Antibody variants against the iron-sulfur cluster assembly protein CyaY

The target is CyaY from Photobacterium profundum: MMNDTEFHKLVDHALMIIEEGIDESGADIESETTGNVLTLEFENRSQIVINRQEPLHELWLASKSGGYHFKYNNGEWHCTRSGEEFFALVKRECSVHAGETVDWS

The starting antibody Fv is: VH: EVTLKESGPALVKPTQTLTLTCTFSGFSLATSKINAGWIRQPPGKALEWLANILFDDDKDYNPSLKNRLTISKDTSKNQVVLTMTNMDPVDTATYYCAREEEFYFSVWGQGTMVTVSS VL: DIQMTQSPSSLSASVGDRVTITCLASEDLYGQLAWYQQKPGKAPKLLIYAADNLQSGVPSRFSGSGSGTDYTLTISSLQPEDFATYYCQQTYIDSLTFGGGTKVEIK

In silico complex, binder last:
């Protein structure tokens, strides 16, 4: 059972990976954290919003395509609805918003 | 094309337990990542969400009703089942099942009217 | 729970009118809002998801907009088949809630 402290550490790590990955990608994406919310803003002014929901121990992402919720299992975050892995979904949605391939290692 | 149909009693007495069944057609719950939900609507009133069940059997319940609701699925019958205990006349409504996406409902059944009276 | 307030509760309009319906949330939804149309005796039908994404098969005269706590459904030129009740629904947190509905009637 994951406790709240572990949950927040895992989310913080995931958000750091996103910020570092965006920098590595060279894409024109502006990131800003306000409170518990990471906002990615694209050149076309669209946004991806990434938040956490502590009571559920869920990572949450909103994009122009919709809202996605993720649970941590076996070292990975997976979408509760589709099973899609979190970073794969982030890269895909960033690419949609940017209009170009956004990728990192 | 996915279609859904609700079935259950039209009349229930107060304090009884209501059991509603939603049967999916055109798709298989056993092999597909299909989520479902239940929504009700009292006559002349707004929609009220009741419960969701996901393809991996995770469940969400309306907090105000959670102690009265149980949602389950029987993939062998291609069905989702809602049970609501301790029915009261205020629970009189049309009950809908629907295909759930990312918290929104893309395909709805026709609904079934349930009247609760003595 | 996120409370959803729709306005107006009802309106009268003529064929060809531009109609706007608003939905106010008690907290930021980050664009996670759906709109439904319901005709008497029928099930609701999804129109819009994620604030502004038009569901497949929905006429282009329907559009959604908004952000934060304020969202709007617009019908650019009202048609006879658009007289119905419209509901918004927040799709942000797992305690799903609907607005009270807006009935659009013929003038």
């Amino acid at each position: 059972m994951m406790n709240d402290t572990e949950f927040h550490k895992l989310v913080d790590h995931a958000l750091m990976i996103i910020e570092e990955g965006i920098d590595e990608s060279g894409a024109d994406i502006e990131s800003e954290t306000t409170g518990n919310v990471l906002t990615l803003e694209f050149e076309n002014r669209s946004q991806i919003v990434i938040n956490r929901q502590e009571p559920l121990h869920e990572l949450w992402l909103a994009s122009k395509s919709g809202g996605y919720h993720f649970k941590y299992n076996n070292g990975e975050w997976h979408c509760t609805r589709s099973g899609e892995e979190f970073f794969a979904l982030v890269k895909r949605e960033c690419s949609v918003h940017a209009g170009e391939t956004v990728d990192w290692s | 094309e996915v279609t859904l149909k609700e079935s259950g009693p039209a009349l229930v007495k107060p304090t009884q337990t209501l059991t509603l069944t939603c049967t999916f057609s055109g798709f298989s719950l056993a092999t597909s990542k299909i989520n479902a939900g239940w929504i009700r609507q009292p006559p002349g009133k707004a929609l009220e969400w009741l419960a969701n069940i996901l393809f991996d059997d995770d469940k969400d319940y309306n907090p105000s009703l959670k102690n009265r609701l149980t949602i389950s699925k029987d993939t062998s019958k291609n069905q989702v089942v809602l049970t609501m205990t301790n029915m009261d006349p205020v629970d009189t409504a049309t009950y809908y099942c629907a295909r759930e996406e990312e918290f929104y409902f893309s395909v709805w059944g026709q609904g079934t009217m349930v009247t609760v009276s003595s | 729970d996120i409370q959803m307030t729709q306005s107006p509760s009802s309106l009268s309009a003529s064929v060809g009118d531009r109609v706007t319906i608003t939905c106010l949330a008690s907290e930021d939804l980050y664009g996670q809002l759906a709109w439904y149309q319901q005709k008497p005796g029928k099930a609701p039908k999804l129109l819009i998801y994620a604030a502004d994404n038009l569901q497949s098969g929905v006429p282009s005269r329907f559009s959604g907009s908004g952000s934060g706590t304020d969202y709007t459904l617009t019908i650019s030129s009202l048609q006879p088949e658009d007289f119905a009740t419209y509901y918004c629904q927040q799709t942000y947190i797992d305690s799903l809630t609907f607005g009270g509905g807006t009935k659009v009637e013929i003038k």

Every structure and binding change described here is a computer prediction, not a laboratory observation.

1. The first variant combines H:p.Asp56His in CDR-H2, H:p.Glu101Tyr in CDR-H3 and L:p.Tyr92Ile in CDR-L3 (H: and L: mark the antibody's heavy and light chains, each numbered sequentially). The starting design, our first baseline, has no reliable placement on CyaY, so the old residues' contacts are unknown. Predicted binding is essentially unchanged. Removing two negative charges and exchanging one ring for a branched side chain leaves the placement uncertain, and the baseline stays.

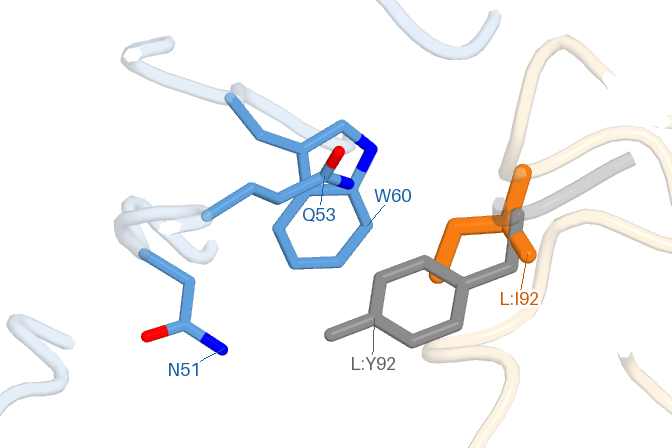
L:p.Tyr92Ile, with the old side chain in gray, the new one in orange, and target Asn51, Gln53 and Trp60 in blue. Here and below, any dashes link polar atoms that lie close in one sampled model; the discussion ignores those that don't recur across predictions.

2. L:p.Tyr30Phe removes the hydroxyl from a CDR-L1 tyrosine whose partners are unknown. The replacement is predicted to be harmful. Keeping the ring and making it less polar apparently offers nothing here, though there is no dependable structure to show why.

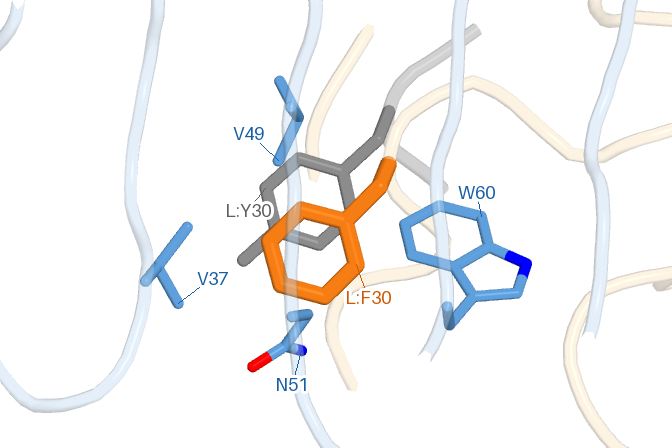
L:p.Tyr30Phe with target Val37, Val49, Asn51 and Trp60.

3. In CDR-H3, H:p.Phe103Glu puts an acid in place of an aromatic ring with no assignable contacts. It is predicted to be harmless, but brings no gain and is not kept. Neither version docks convincingly, so this tolerance says little about what a formed interface would need.

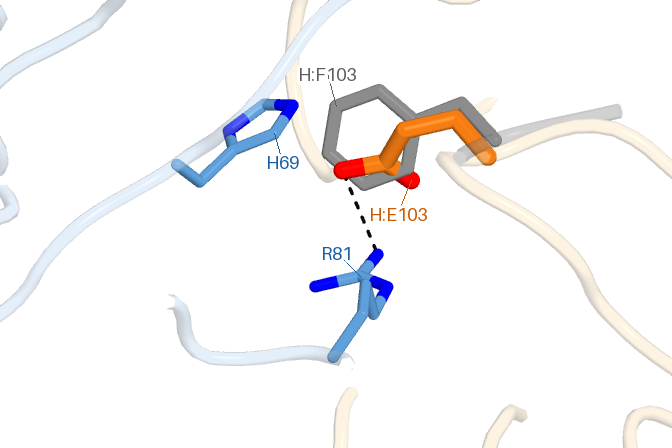
H:p.Phe103Glu with target His69 and Arg81.

4. L:p.Gln32Met exchanges a CDR-L1 amide, its contacts unresolved, for a thioether of similar length. Predicted binding is weaker. The complex remains uncertain, but methionine lacks glutamine's hydrogen-bonding amide, which may be what this position needs.

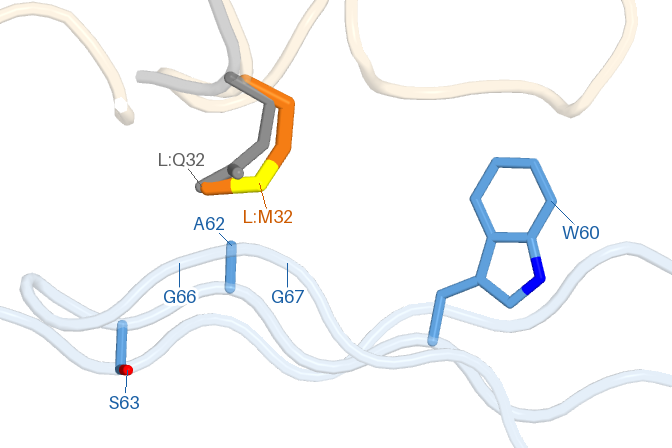
L:p.Gln32Met with target Trp60, Ala62, Ser63, Gly66 and Gly67.

5. H:p.Glu102Met in CDR-H3 comes with L:p.Tyr30Ser and L:p.Gln32Trp in CDR-L1. None of the old residues has an established partner. The combination is expected to hurt. It shifts aromatic bulk from one CDR-L1 position to another without settling the complex, and the loss cannot be assigned to any single replacement.

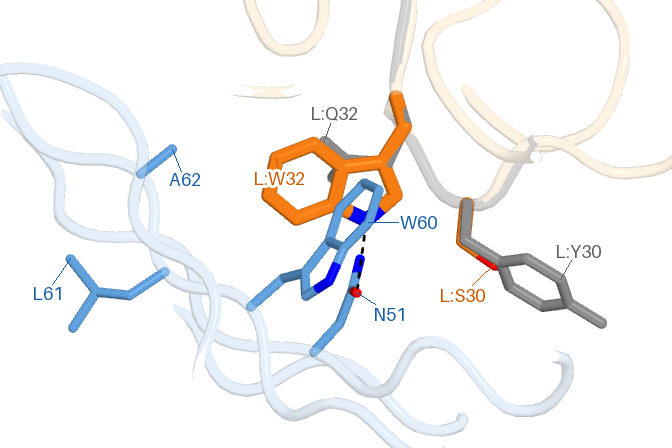
L:p.Gln32Trp and L:p.Tyr30Ser with target Asn51, Trp60, Leu61 and Ala62, the old binder overlaid on the new pose.

6. H:p.Asp58Gln makes a CDR-H2 side chain longer and neutral; what the aspartate touches is unclear. Predicted binding stays about the same, so the baseline keeps its aspartate. With the antibody still not reliably placed, the value of this charge is hard to judge.

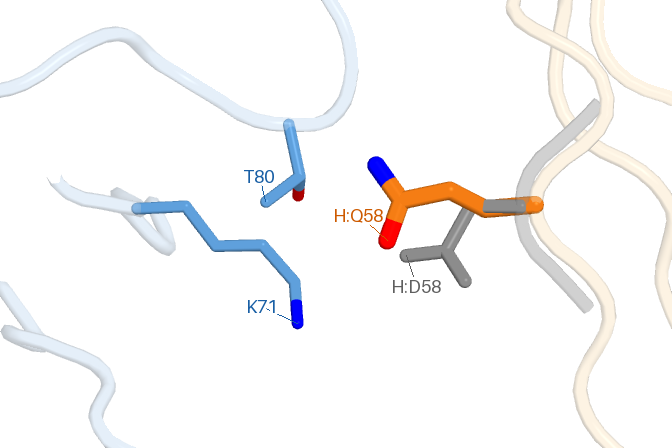
H:p.Asp58Gln with target Lys71 and Thr80.

7. Two CDR-H2 replacements, H:p.Phe55Trp and H:p.Asp56His, join L:p.Gln32Phe, all at positions with undefined contacts. Together they are predicted to be harmful. No trustworthy interface emerges. All three side chains grow, so crowding is one possible cause, and loss of the L:Gln32 amide is another.

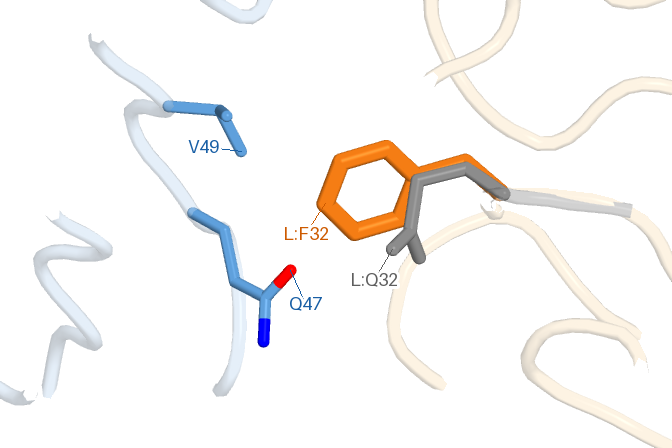
L:p.Gln32Phe with target Gln47 and Val49, the old binder overlaid on the new pose.

8. H:p.Phe103Gly removes the whole side chain from a CDR-H3 position whose partners are undetermined. Predicted binding is reduced, with no firm contacts to explain it. Since glutamate is tolerated here, the cost may come from having no side chain at all, or from a floppier loop.

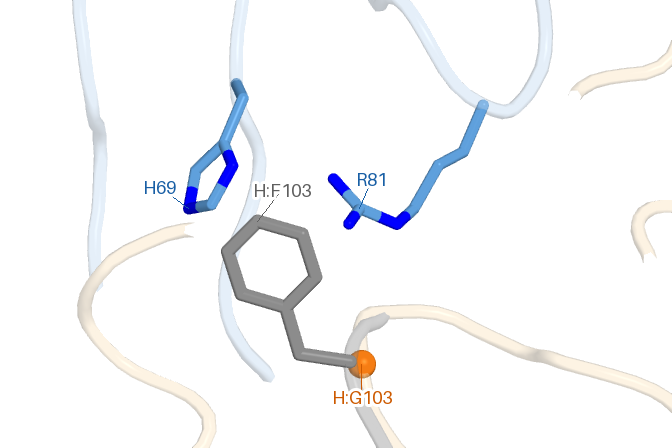
H:p.Phe103Gly with target His69 and Arg81.

9. H:p.Leu54Asp swaps a hydrophobic CDR-H2 residue, with no known contacts, for a short acid. This is expected to hurt. The docking remains ambiguous, although a carboxylate would be costly if the position is shielded from water.

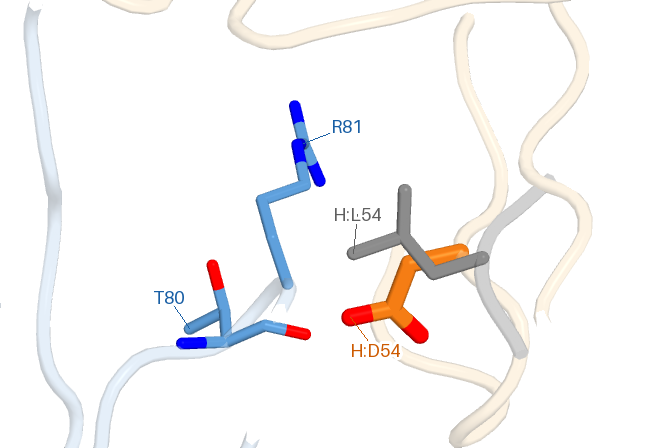
H:p.Leu54Asp with target Thr80 and Arg81.

10. H:p.Glu101Leu and H:p.Glu102Met make two neighboring CDR-H3 acids hydrophobic, alongside L:p.Tyr30Phe. The baseline supplies no reliable contacts for any of them. Predicted binding is weaker, and the complex is again unresolved. The light-chain replacement is already unfavorable alone, so the result need not mean that either acid matters.

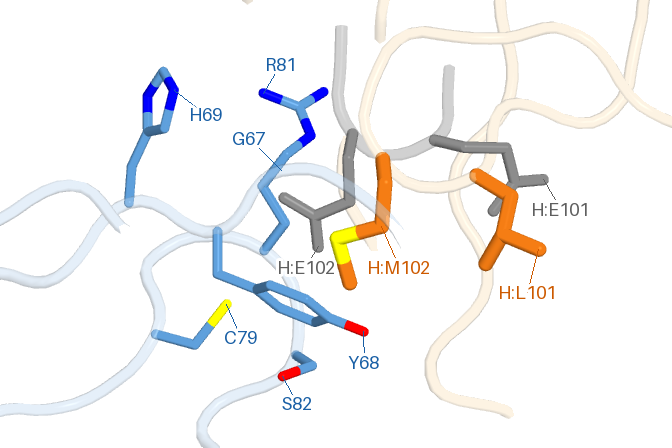
H:p.Glu102Met and H:p.Glu101Leu with target Tyr68, His69, Arg81 and Ser82.

11. H:p.Asp60Leu in CDR-H2 is paired with L:p.Gln32Phe, replacing two polar residues of unknown role. The pair is predicted to be harmful. The added hydrophobic surface yields no convincing interface. The result fits a preference for glutamine at L:32, but does not isolate it.

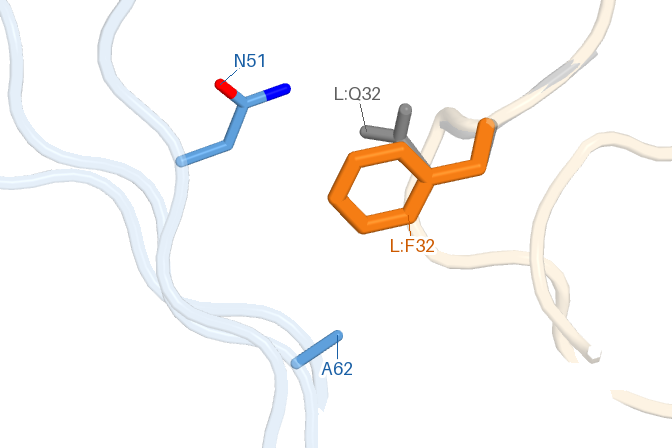
L:p.Gln32Phe with target Asn51 and Ala62, the old binder overlaid on the new pose.

12. H:p.Leu54Phe, H:p.Phe103Glu and L:p.Gln32Phe alter three loops at sites without defined partners. Predicted binding is reduced. There are no dependable new contacts to inspect. Because H:p.Phe103Glu is neutral alone, suspicion falls on the two new rings, although replacements can behave differently in combination.

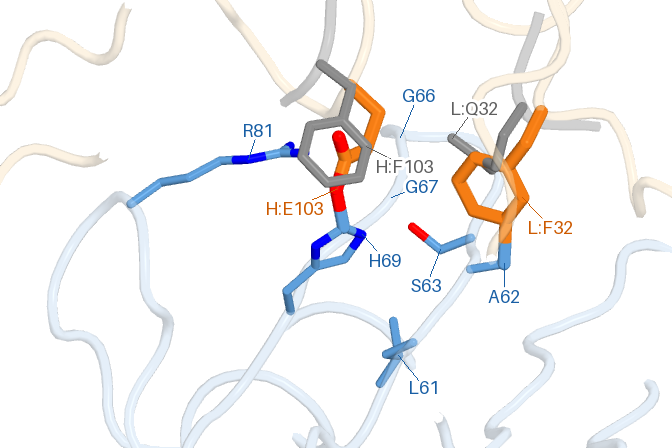
L:p.Gln32Phe and H:p.Phe103Glu with target Ala62, Ser63, Gly66, Gly67, His69 and Arg81.

13. L:p.Tyr30Arg replaces the CDR-L1 tyrosine, whose contacts are unresolved, with a long, positively charged side chain. Predicted binding is far stronger, and this variant becomes the baseline. The antibody now has a well-defined placement, with L:Arg30 resting against target Val49 and Ala62, both in strands. These partners are small and nonpolar, and no salt bridge to the arginine appears. A plausible reading is that its flexible hydrocarbon stem fits this patch better than the rigid ring of tyrosine or phenylalanine.

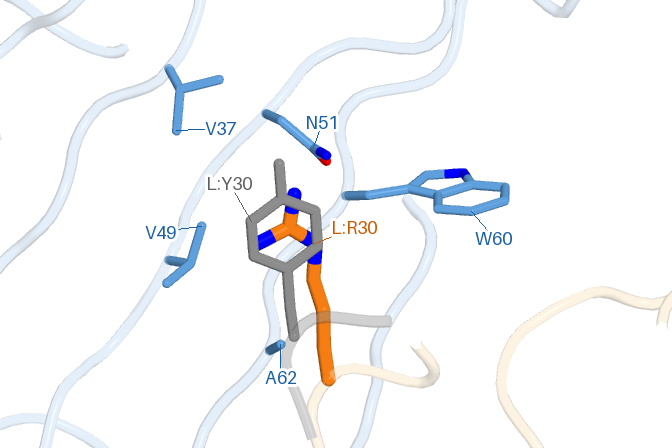
L:p.Tyr30Arg with target Val37, Val49, Asn51, Trp60 and Ala62.

14. This variant combines H:p.Glu102Gln, L:p.Arg30Leu and, in CDR-L2, L:p.Gln55Glu. In the baseline, H:Glu102 lies against target Tyr68 and Arg81, L:Arg30 covers target Val49 and Ala62, and L:Gln55 makes no lasting contact. Predicted binding is improved, and all three are carried forward. H:Gln102 and L:Leu30 keep their predecessors' partners, while L:Glu55 stays out of steady contact. A positive charge at L:30 therefore seems unnecessary, and leucine is a natural match for a nonpolar patch. Still, the contacts do not reveal which replacement supplies the gain.

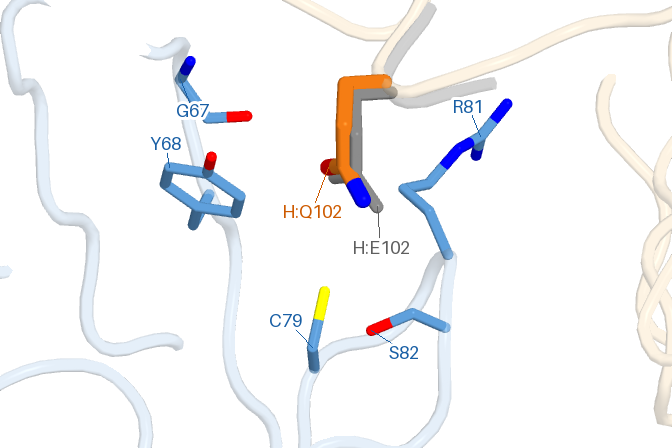
H:p.Glu102Gln with target Gly67, Tyr68, Cys79, Arg81 and Ser82.

15. H:p.Asp60Val, H:p.Phe103Tyr and L:p.Leu30Phe arrive together. H:Asp60 forms a salt bridge with target Arg81, H:Phe103 sits against target His69 and Arg81, and L:Leu30 meets target Val49 and Ala62. The set is expected to hurt and is dropped. H:Val60 only grazes Arg81, while H:Tyr103 keeps the ring's contacts and adds a hydrogen bond to that arginine. L:Phe30 leaves its patch for target Trp60, which L:Ile93 no longer touches, and L:Gln32 loses its hydrogen bonds to the backbone of target Ser63 and Gly66. New contacts elsewhere, including a salt bridge from L:Asp94 to target Arg81, do not compensate. The ring at L:30 may be disturbing the light chain's fit, though the heavy-chain replacements could contribute.

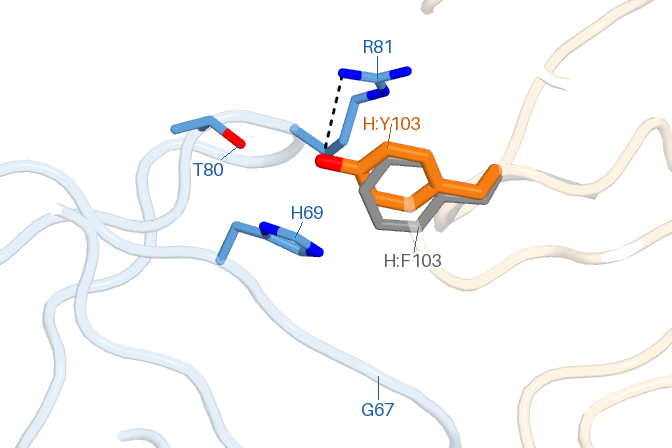
H:p.Phe103Tyr with target Gly67, His69, Thr80 and Arg81.

16. H:p.Lys33Ser shortens a CDR-H1 residue that brushes target Ser82, and H:p.Phe55Tyr adds a hydroxyl to a ring lying across the target loop at Arg81, Ser82 and Gly83. Predicted binding is about unchanged, and the baseline stands. H:Ser33 has no persistent contact. H:Tyr55 still meets Arg81 and Ser82, and now hydrogen-bonds to the Gly83 backbone. That bond may only repay the cost of taking the hydroxyl out of water, or the two replacements may offset each other.

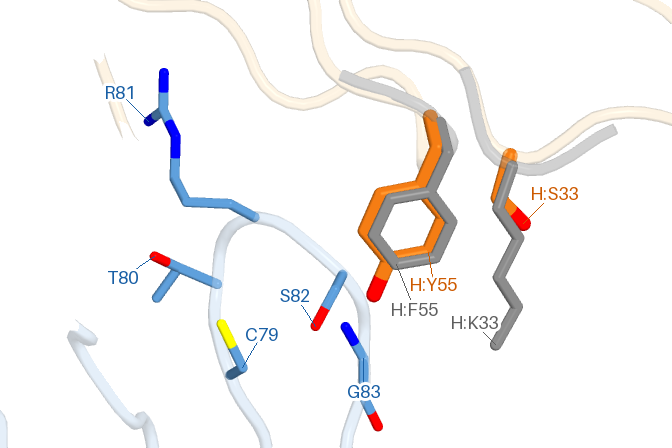
H:p.Phe55Tyr and H:p.Lys33Ser with the target segment from Cys79 to Gly83.

17. H:p.Asp60Tyr replaces the acid that pairs with target Arg81, and H:p.Tyr104Arg changes a CDR-H3 residue with no steady partner. The pair is predicted to be slightly helpful and enters the baseline. H:Tyr60 packs against Arg81, and H:Arg104 just reaches target Ser65. Meanwhile, L:Asp94 gains a salt bridge to Arg81, and H:Gln102 loses contact with it. The target arginine thus exchanges one acidic partner for another and gains an aromatic neighbor, which suits its flat, charged end. This could explain the small gain, but neither replacement is tested alone.

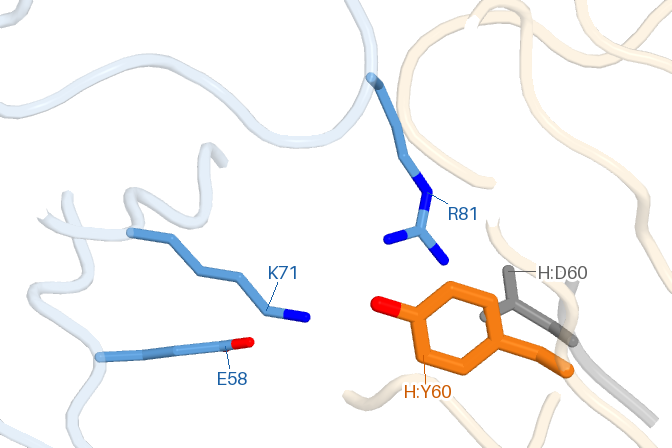
H:p.Asp60Tyr with target Glu58, Lys71 and Arg81.

18. H:p.Gln102Met, H:p.Phe103Gly and L:p.Leu30Asn change three packing residues. On the target, the glutamine touches Tyr68, the phenylalanine His69 and Arg81, and the leucine Val49 and Ala62. Predicted binding is weaker, so none is kept. H:Met102 reaches target Tyr68, Arg81 and Ser82, and both its backbone and that of L:Thr91 hydrogen-bond to Arg81. However, H:Gly103 hardly meets Arg81, and L:Asn30 only skims target Val49, Asn51 and Ala62. H:Leu54 and H:Tyr60 also come away from Arg81, and H:Asp58 loses its salt bridge to target Lys71. The losses on both chains probably outweigh the new contacts.

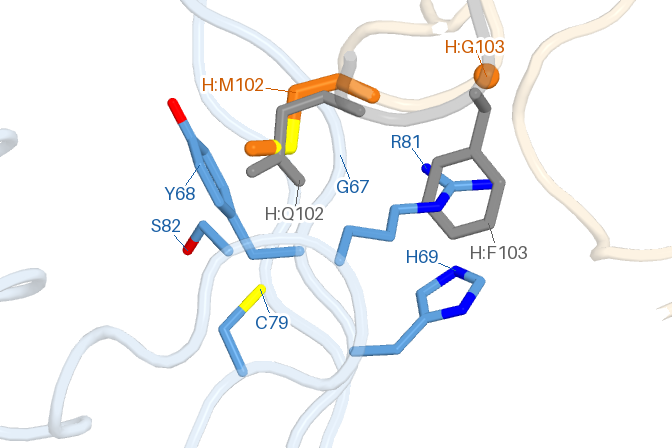
H:p.Gln102Met and H:p.Phe103Gly with target Tyr68, His69, Arg81 and Ser82.

19. H:p.Phe103His and L:p.Gln32His introduce a histidine in each chain. H:Phe103 rests on target His69 and Arg81, while L:Gln32 hydrogen-bonds to the backbone of target Ser63, Gly66 and Gly67 and lies against both glycines. Predicted binding is greatly reduced, and the baseline stays. The antibody can no longer be placed with confidence. Histidine probably cannot reproduce glutamine's hydrogen-bond geometry, and it is smaller and more polar than phenylalanine. Either change, or both, could be responsible.

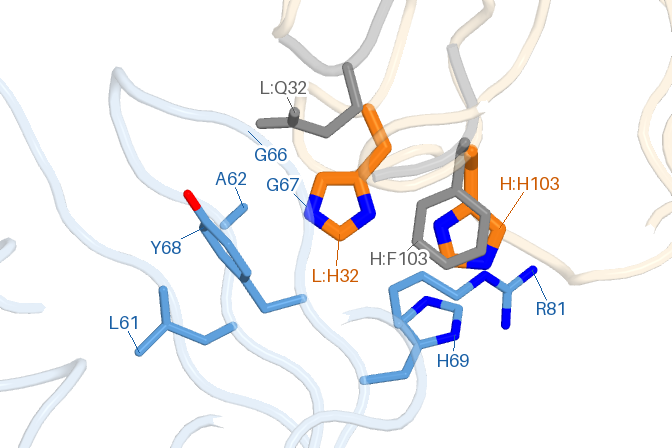
L:p.Gln32His and H:p.Phe103His with target Ala62, Gly66, Gly67, His69 and Arg81.

The best design overall is variant 17: VH: EVTLKESGPALVKPTQTLTLTCTFSGFSLATSKINAGWIRQPPGKALEWLANILFDDDKYYNPSLKNRLTISKDTSKNQVVLTMTNMDPVDTATYYCAREEQFRFSVWGQGTMVTVSS VL: DIQMTQSPSSLSASVGDRVTITCLASEDLLGQLAWYQQKPGKAPKLLIYAADNLESGVPSRFSGSGSGTDYTLTISSLQPEDFATYYCQQTYIDSLTFGGGTKVEIK

It differs from the start by H:p.Asp60Tyr, H:p.Glu102Gln, H:p.Tyr104Arg, L:p.Tyr30Leu and L:p.Gln55Glu. Its predicted binding is far stronger, and its interface is modelled with confidence.

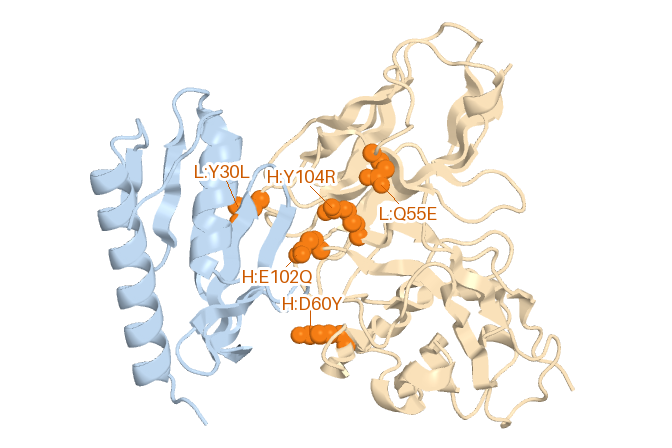
The whole final complex, with CyaY in pale blue, the antibody in pale orange and the side chains that differ from the start as orange spheres.

On the target's strands, the predictions favor a flexible, nonaromatic side chain at L:30 with enough hydrocarbon to cover Val49 and Ala62. Arginine gives the one large gain traceable to a single replacement, and leucine keeps the same contacts. Nearby, glutamine is favored at L:32, where it bonds to the backbone of target Ser63, Gly66 and Gly67. L:Tyr92 and L:Ile93 supply hydrophobic cover for target Trp60.

The other focus is target Arg81, for which the predictions favor a mix of packing and negative charge. H:Leu54, H:Phe55, H:Tyr60 and H:Phe103 surround it, while H:Glu100 and L:Asp94 form salt bridges to it. Beside this cluster, H:Asp58 pairs with target Lys71 and H:Gln102 rests on target Tyr68. Most of these roles are read from the modelled structure and are not tested individually within it.

The predictions argue against an aromatic ring at L:30, glycine at H:103, aspartate at H:54 and replacing L:Gln32, since every variant that changes this glutamine fares worse. Short polar residues at L:30 also look unfavorable, though they appear only in combinations. Above all, the predictions favor keeping both contact regions intact, because extra hydrogen bonds bring no net gain in variants that give up existing packing.